A tryptophan on a beta strand is the most distinctive residue at this site, which also takes in a helical stretch, a short loop and a second strand. The target is an antibiotic biosynthesis monooxygenase family protein from a Sphingomonas bacterium, possibly just one domain of it, and the binder is a nanobody. All structures and binding effects here come from computation, not from experiments.

Target: MSVLCTATWVIRQECADDFVTTLGGMFAETRTHDGFIGIRLLKSETAENEFILLQEWETTQHHQAYVAFRGERGDLDRLAAMTAGPTPIRYWGADPLAAA

Starting nanobody: QVQLQESGGGLVQPGGSLRLSCAASGSILYIKSMGWYRQAPGKQREQVATIIGRDKTDYADSVKGRFTISRDNAKNTVYLQMNSLKPEDTAVYYCNALFWTLEGLRVESWGQGTQVTVSS

Backbone model:
């Protein structure tokens, strides 16, 4: 039913603190969007300035509508300016090991 | 890869109408803008109409009041309704889009173009 969305961030060294502050400052508003379930930002244990953003939404369409909201505000451009490389997005759904 | 597919061009008499379509497909996360440019023989490509985000529009002065851009977000498709066509509108019309891909890239793409010819 729900989907997990992962976004992998590689952040320029000089921007790491600003990235965490900026992204964390968005979470209160993120939690108000239709279909939102949960969000976590995790720092890599093995690579400096690398993070994974984990989001759970009712559907991929809910996440896409949220992304459009952020895009129209310029927030995606603001975050992208802090990156050192691409930010791949992936959607994960059903657990193939769930009781079946 | 993201692909843009135009359709709807053709030959029309002055005063006539055409509707162009452009559908985006592929590994798309977010389309920041879609729009139309045109290039007449011997001239530089010029912006005609762009839709930015959900409903912000920008038109070239030469087409204001005659052309209307609209978007179907569910189909990742943009439309250009062209009314009151003039011979000066004769050109190849190109779809353009700026997007973020699921691979995490910000990309500009162009369609292959569709010919619009306005003549008696």
């Amino acid at each position: 039913m729900s989907v997990l969305c992962t976004a992998t961030w590689v952040i320029r060294q000089e921007c790491a603190d600003d990235f965490v502050t900026t992204l964390g400052g968005m979470f209160a508003e993120t939690r108000t969007h239709d279909g939102f379930i949960g969000i976590r930002l995790l720092k890599s244990e093995t690579a400096e300035n690398e993070f994974i953003l984990l989001q759970e939404w009712e559907t991929t369409q809910h996440h896409q509508a949220y992304v459009a909201f952020r895009g129209e505000r310029g927030d995606l451009d603001r975050l992208a300016a802090m990156t050192a490389g691409p930010t791949p997005i992936r959607y994960w759904g059903a657990d193939p090991l769930a009781a079946a | 890869q993201v692909q843009l597919q135009e359709s709807g061009g053709g030959l029309v008499q002055p005063g006539g109408s055409l509707r162009l379509s452009c559908a985006a497909s592929g590994s798309i996360l977010y389309i920041k803008s879609m729009g139309w440019y045109r290039q007449a023989p011997g001239k530089q490509r010029e912006q005609v109409a762009t839709i930015i985000g959900r409903d912000k529009t920008d038109y070239a002065d030469s087409v204001k009041g005659r052309f209307t851009i609209s978007r179907d977000n569910a189909k990742n498709t943009v439309y250009l309704q062209m009314n009151s066509l003039k011979p000066e509108d004769t050109a190849v019309y190109y779809c353009n889009a700026l997007f973020w891909t699921l691979e995490g890239l910000r990309v500009e793409s162009w369609g292959q173009g569709t010919q619009v010819t306005v003549s008696s």

Numbering is sequential along each chain, with no antibody scheme. In the starting model, CDR1 puts L29 against target V67 and I89, Y30 against target V67, A68, G71 and L76, and K32 in a salt bridge with target D77. CDR2's R54 hydrogen-bonds through its backbone to target E72. In CDR3, W100 rests on target L76 and D77, L102 on target I89, and L105 on target P86. This design is the current lead until a round beats it.

As long as L102->Q and E103->G are included, the binder is predicted to underperform the current lead badly. L102 packs on target I89 and shares a backbone hydrogen bond with it, while E103 only grazes the target's P86 to P88 loop. The variant has no reliable pose. Losing a hydrophobic contact and loosening CDR3 with glycine could both contribute.

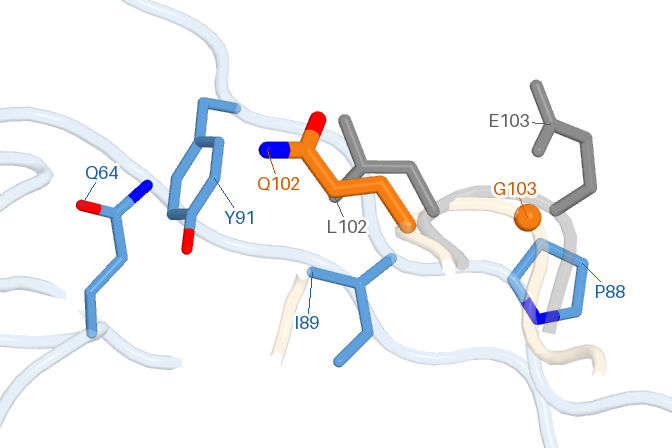
L102->Q and E103->G near target P88 and I89, with old side chains gray, new ones orange and target residues blue. In every panel, a dashed line is a polar contact in that particular model; a bond that most other predictions lack is treated as absent in the text.

After G104->N and R106->L, the model shows parity in affinity with the current lead. N104 packs on target T87 and I89, where glycine hardly made contact, and L106 brushes target D77. Binder E103 picks up a backbone bond to target T87, packing on P88 and a salt bridge with R90, but L102 loses its packing on target I89. The extra contacts bring no net benefit, and neither change is kept.

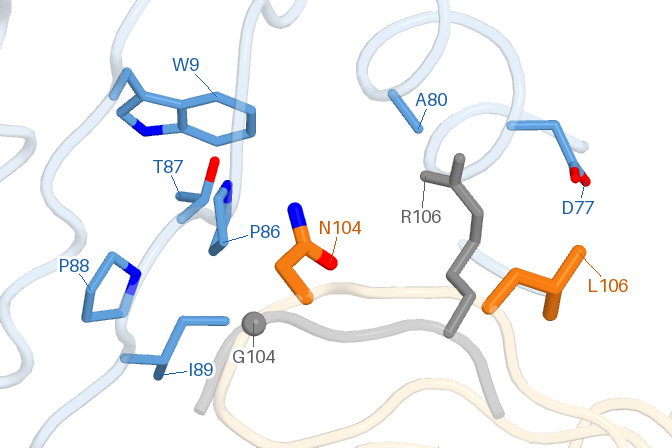
G104->N and R106->L with target D77, T87 and I89.

Next up are R54->K, W100->Y and E103->D. Predicted call: they enhance binding. K54 keeps the backbone bond to target E72. Y100 still covers target L76, reaches A80 and hydrogen-bonds to D77, which suits a patch where nonpolar surface borders a carboxylate. D103 makes a backbone bond to target T87 and a salt bridge with R90. The credit can't be divided, and all three go into the new lead.

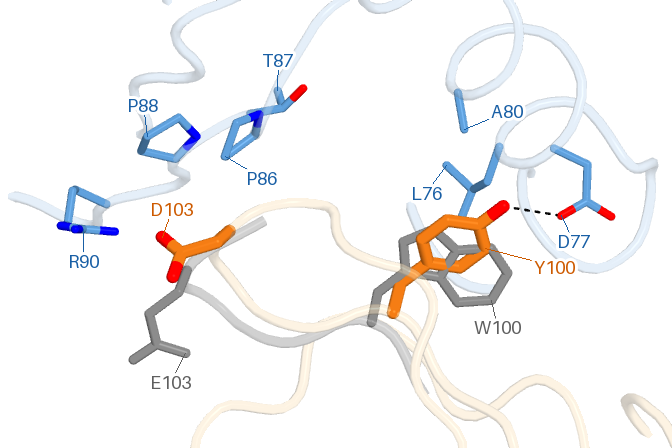
W100->Y and E103->D with target L76, D77, A80, T87 and R90.

Modelling L29->W and Y30->S places the binder far below the current lead. Binder L29 sits between target V67 and I89, and Y30 lies across target A68, G71 and L76. With no dependable pose to inspect, I can only suspect that tryptophan crowds the first spot, that serine leaves the second bare, or both.

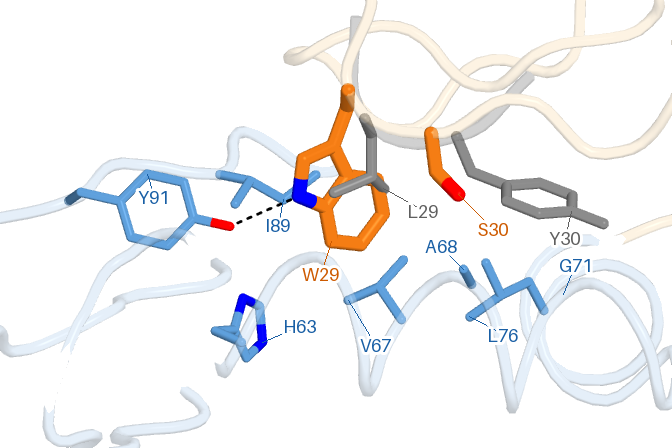
L29->W and Y30->S with target V67, A68, G71, L76 and I89.

With L102->M, the predicted association with the target improves. In the current lead, leucine retains only its backbone bond to target I89. Methionine keeps that, packs on target I89 and Y91, and adds a backbone hydrogen bond to R90. Its flexible, unbranched side chain probably settles along the strand more easily. This single change is carried forward.

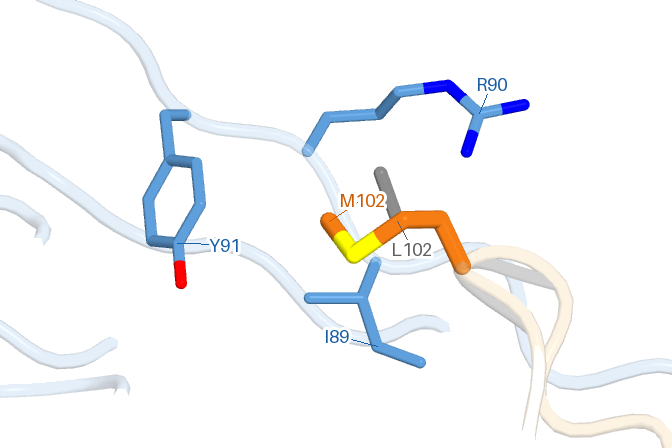
L102->M beside target I89, R90 and Y91.

Evaluated together, K32->S and T101->D give a binder expected to bind far more weakly than the current lead, with no convincing pose. Binder K32 pairs with target D77, whereas T101 merely skims target I89. Removing a positive charge and adding a negative one plausibly suits this partly acidic site poorly, though either change could be responsible.

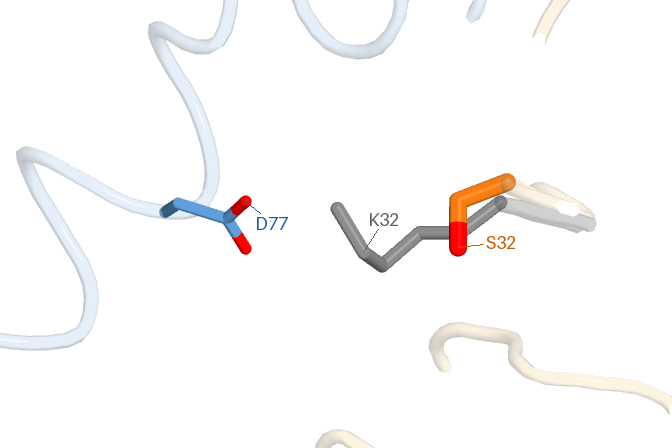
K32->S with target D77.

As long as L29->M and Y100->N are present, the binder should, by the model, fall far short of the current lead. No trustworthy pose emerges. Asparagine is probably too small and polar to replace Y100 over target L76 and A80, but the swap of L29 against target V67 and I89 may matter too.

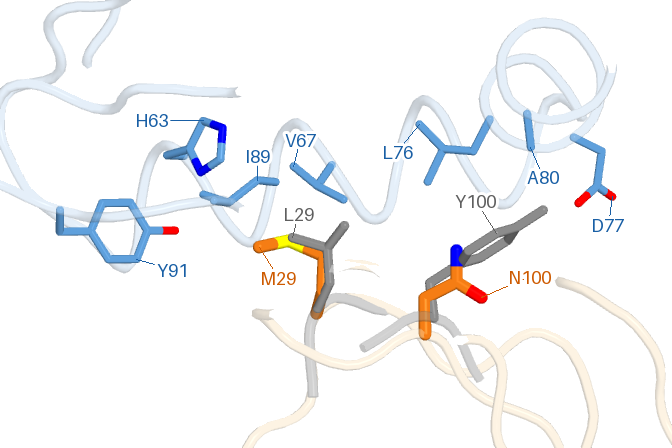
L29->M and Y100->N with target V67, L76, D77, A80 and I89.

After T101->N and G104->L, the binder shows a predicted gain in affinity over the current lead. N101 has no stable contact, where threonine had very little. G104 offered a backbone bond to target T87, while L104 packs on T87, A80 and the target's tryptophan, W9. Covering that largely nonpolar patch is the likely benefit, although the change is not tested alone. Binder M102 loses its packing on target Y91, and binder R106 loses a salt bridge it had formed with target D77. Both changes join the lead.

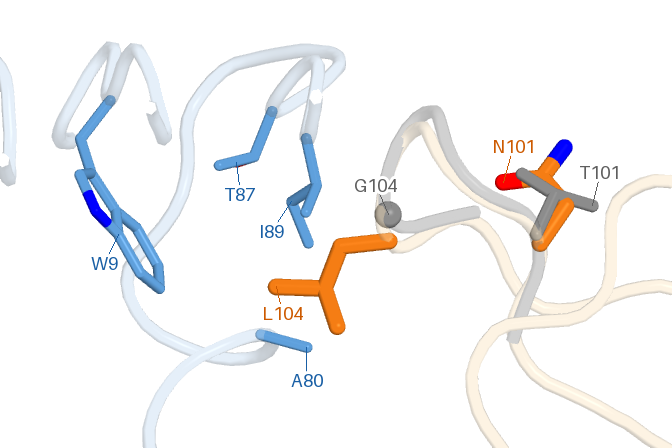
G104->L and T101->N with target W9, A80, T87 and I89.

Now Y30->L and G53->A. Predicted call: they reduce binding. In the current lead, Y30 packs on target A68, G71 and L76 and hydrogen-bonds to the backbone of G71 and E72 and to the E72 side chain. Leucine keeps only the G71 and L76 packing. A53, like glycine, hardly reaches target E72, and a new salt bridge from binder R71 to E72 evidently does not compensate.

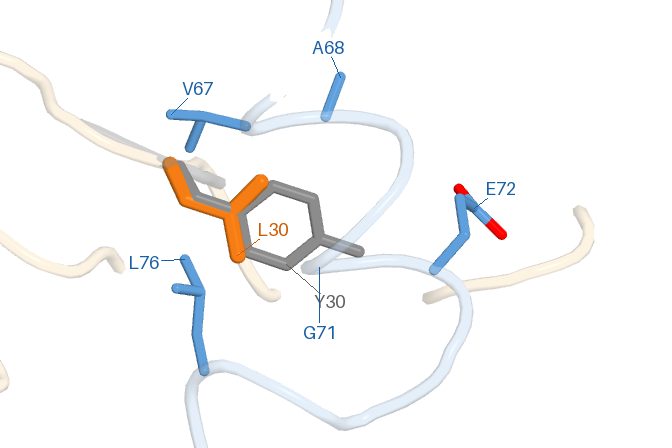
Y30->L with target A68, G71, E72 and L76.

Modelling D103->S puts it level with the current lead. Serine keeps the backbone bond to target T87 but gives up the salt bridge to R90, and binder M102 loses its own bond to R90. That suggests the main chain matters more here than the charge. The lead keeps D103.

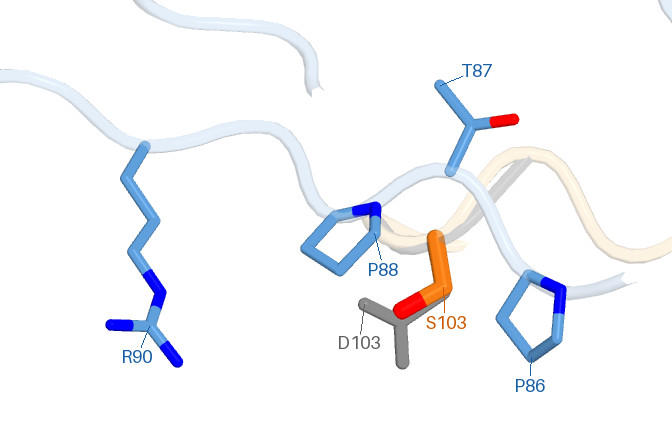
D103->S with target T87 and R90.

With Y30->N and G53->Y, the modelled association deteriorates. N30 touches only target L76 and makes none of the tyrosine's hydrogen bonds. Y53 does pack on target E72, but a ring placed there apparently cannot stand in for the one at position 30.

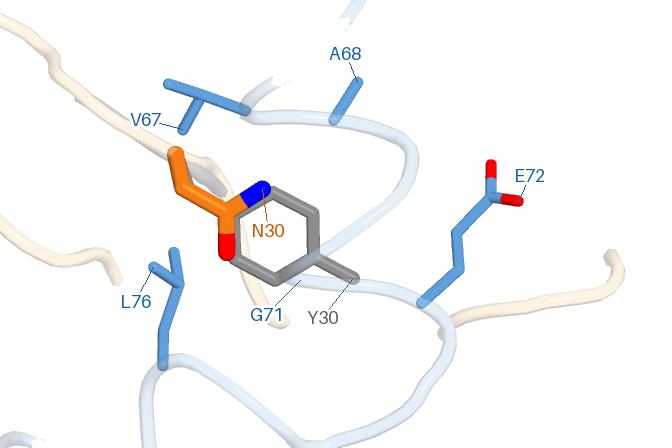
Y30->N with target A68, G71, E72 and L76.

Evaluated as a set, Y30->R, Y100->F and D103->E are predicted to bind far more weakly than the current lead. R30 packs on target G71 and L76 and forms a salt bridge with E72, in place of the tyrosine's hydrogen bonds. F100 keeps its packing but has no hydroxyl for target D77. E103 holds the backbone bond to target T87 and touches P86, while both it and M102 lose target R90. Several small losses may add up, though the contacts don't fully explain so large a drop.

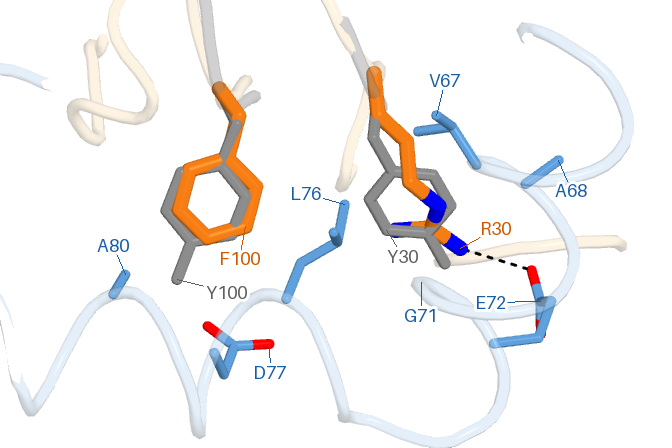
Y30->R and Y100->F with target G71, E72, L76, D77 and A80.

As long as Y30->I and D103->E are included, the binder is expected to trail the current lead. I30 packs on target V67, A68 and G71 but misses L76 and makes no side-chain hydrogen bonds. E103 again sits on target P86, and the links to R90 go. Since the serine variant loses those links at no apparent cost, position 30 is the likelier cause.

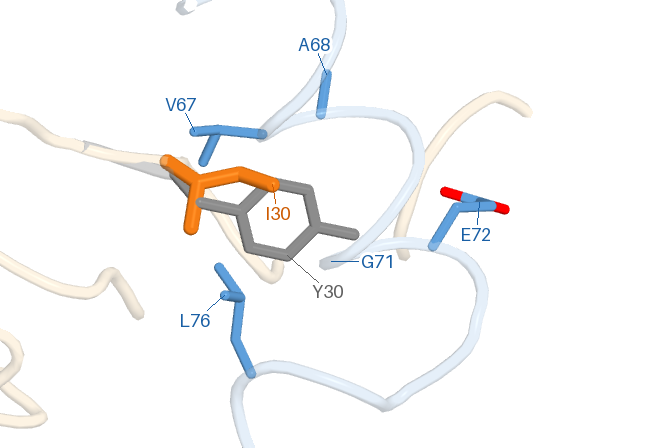
Y30->I with target V67, A68, G71 and L76.

After Y100->H, the model shows a loss in affinity relative to the current lead. Histidine still hydrogen-bonds to target D77 and touches L76, but no longer packs on D77 or A80. This change is isolated, and it suggests that the hydrogen bond is not enough without the larger ring's coverage.

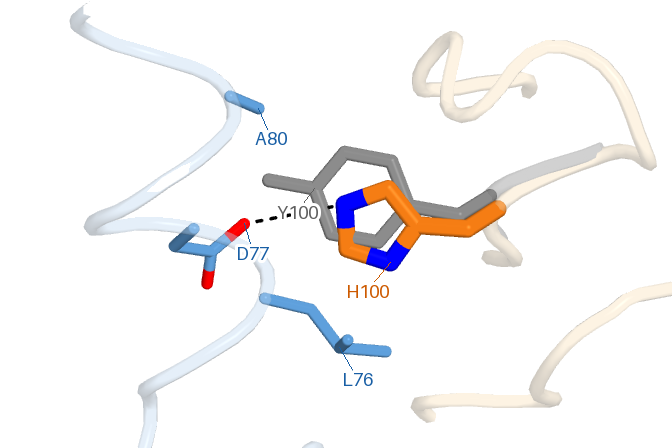
Y100->H with target L76, D77 and A80.

On to L29->F, Y30->W and Y100->L. Predicted call: they weaken binding. F29 adds target H63 and L76 to its V67 and I89 contacts. W30 packs on target V67, G71 and L76 without the hydrogen bonds, and L100 keeps only L76. Elsewhere, binder D103 gains target P86, L104 gains target I89 and R106 regains target D77, while the bonds to target R90 disappear. More hydrophobic contact in CDR1 does not seem to make up for what the two tyrosines supplied.

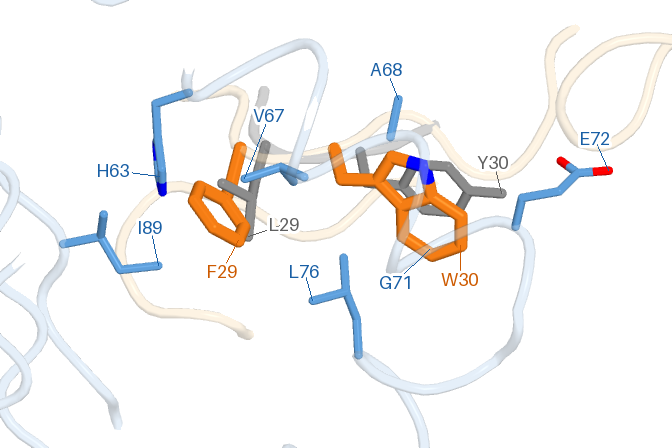
Y30->W and L29->F with target H63, V67, G71, L76 and I89.

Modelling Y30->H and Y100->R ranks the pair below the current lead. H30 retains only the packing on target G71 and L76. R100 forms a salt bridge with target D77 but leaves L76 and A80, and binder M102 recovers target Y91. A complementary charge appears insufficient when nonpolar coverage and the hydrogen bonds from position 30 are lost.

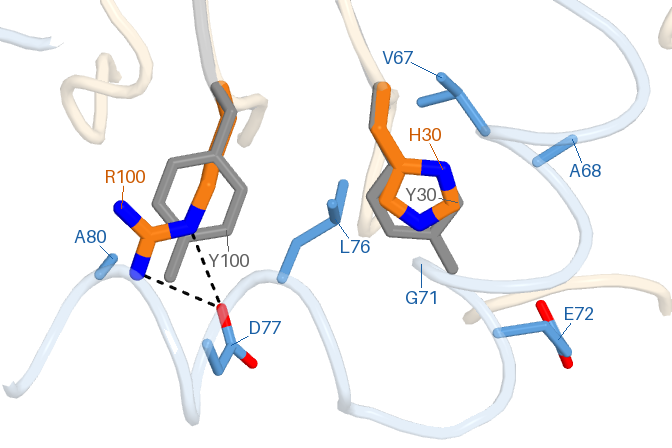
Y30->H and Y100->R with target G71, L76, D77 and A80.

With Y30->Q and L104->Y, the predicted association deteriorates sharply, and the pose is unresolved. Glutamine removes the ring from the target helix, and tyrosine may be too bulky for the spot L104 fills among target W9, A80 and T87. The two effects can't be separated.

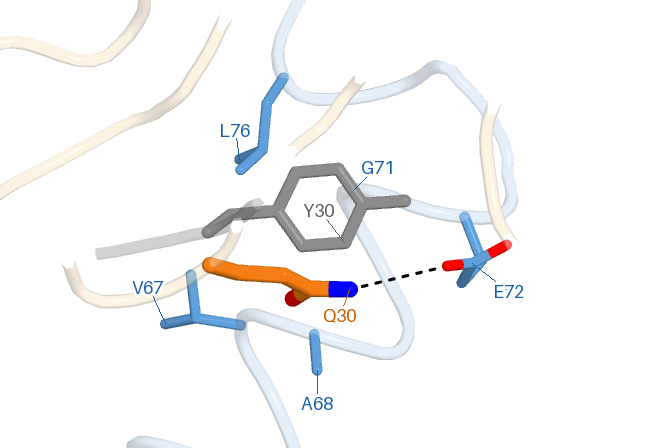
Y30->Q with target A68, G71, E72 and L76.

Evaluated together, L29->T, Y30->T and M102->F are computed to bind far more weakly than the current lead, again without a credible pose. The threonines shorten both CDR1 side chains on the target helix, while phenylalanine puts a rigid ring where methionine meets target I89. Any of these could upset the fit.

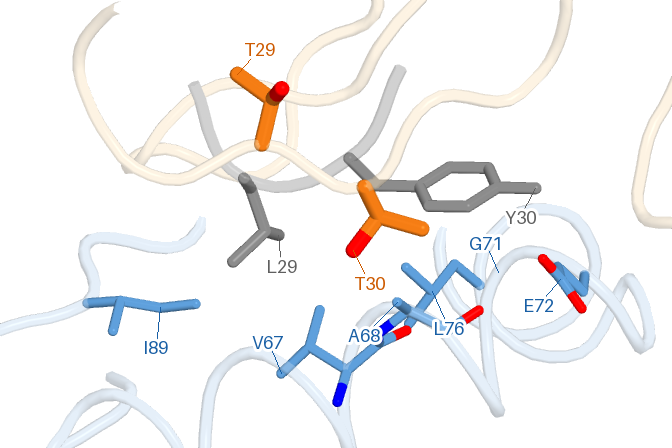
Y30->T and L29->T with target V67, A68, G71, L76 and I89.

As long as Y30->E, K32->Y and Y100->W are present, the binder is predicted to do far worse than the current lead. E30 packs only on target A68 and brings a negative charge close to target E72. Y32 gives up the salt bridge with target D77, and W100 preserves the packing but not the hydrogen bond to D77. Repulsion plus the weakened hold on D77 is a reasonable explanation.

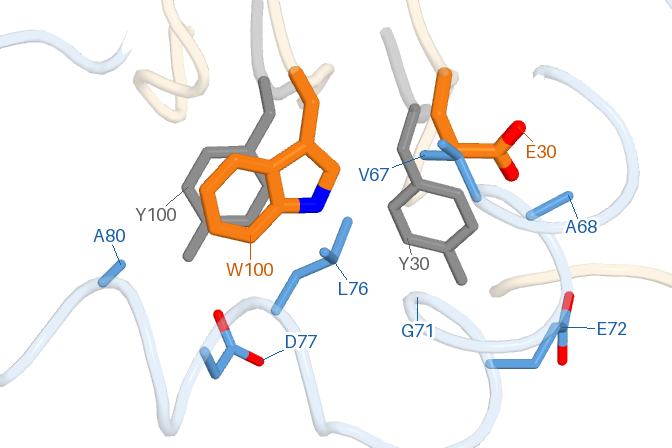
Y30->E and Y100->W with target A68, E72, L76, D77 and A80.

The best design overall comes from round eight and carries R54->K, W100->Y, T101->N, E103->D, L102->M and G104->L. It is predicted to bind far better than the starting nanobody, and its modelled interface is confident.

Final nanobody: QVQLQESGGGLVQPGGSLRLSCAASGSILYIKSMGWYRQAPGKQREQVATIIGKDKTDYADSVKGRFTISRDNAKNTVYLQMNSLKPEDTAVYYCNALFYNMDLLRVESWGQGTQVTVSS

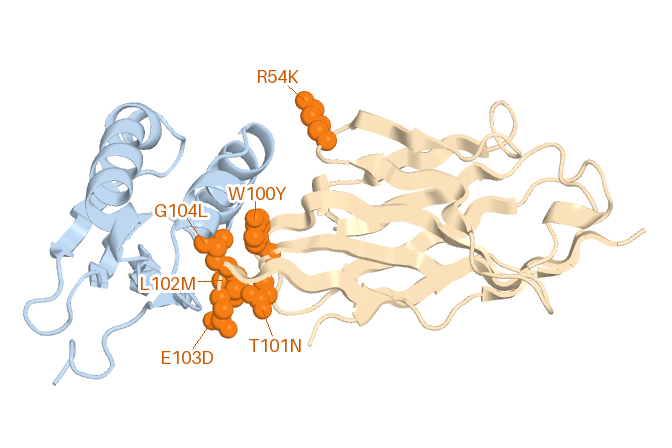
The final complex, with the target pale blue, the binder pale orange and side chains that differ from the start as orange spheres.

The predictions favor tyrosine at two binder positions, each combining packing with hydrogen bonding. Y30 lies over target A68, G71 and L76 and bonds to G71 and E72, while Y100 covers target L76 and A80 and bonds to D77. Every variant replacing either tyrosine falls behind, though only Y100->H is tested alone. Around them, the models favor leucine at 29 against target V67 and I89, and lysine at 32 for target D77, with the caveat that neither is varied on its own.

Along the target's loop and strand, the predictions favor flexible, hydrophobic methionine at 102 on I89, backbone bonds from 102 and 103 to target I89 and T87, and leucine at 104 against target W9 and A80. Position 103 accepts aspartate or serine, so the salt bridge with target R90 looks optional. The models argue against negative charge near target E72, giving up the pairing with D77, and small polar side chains in place of the rings that cover L76.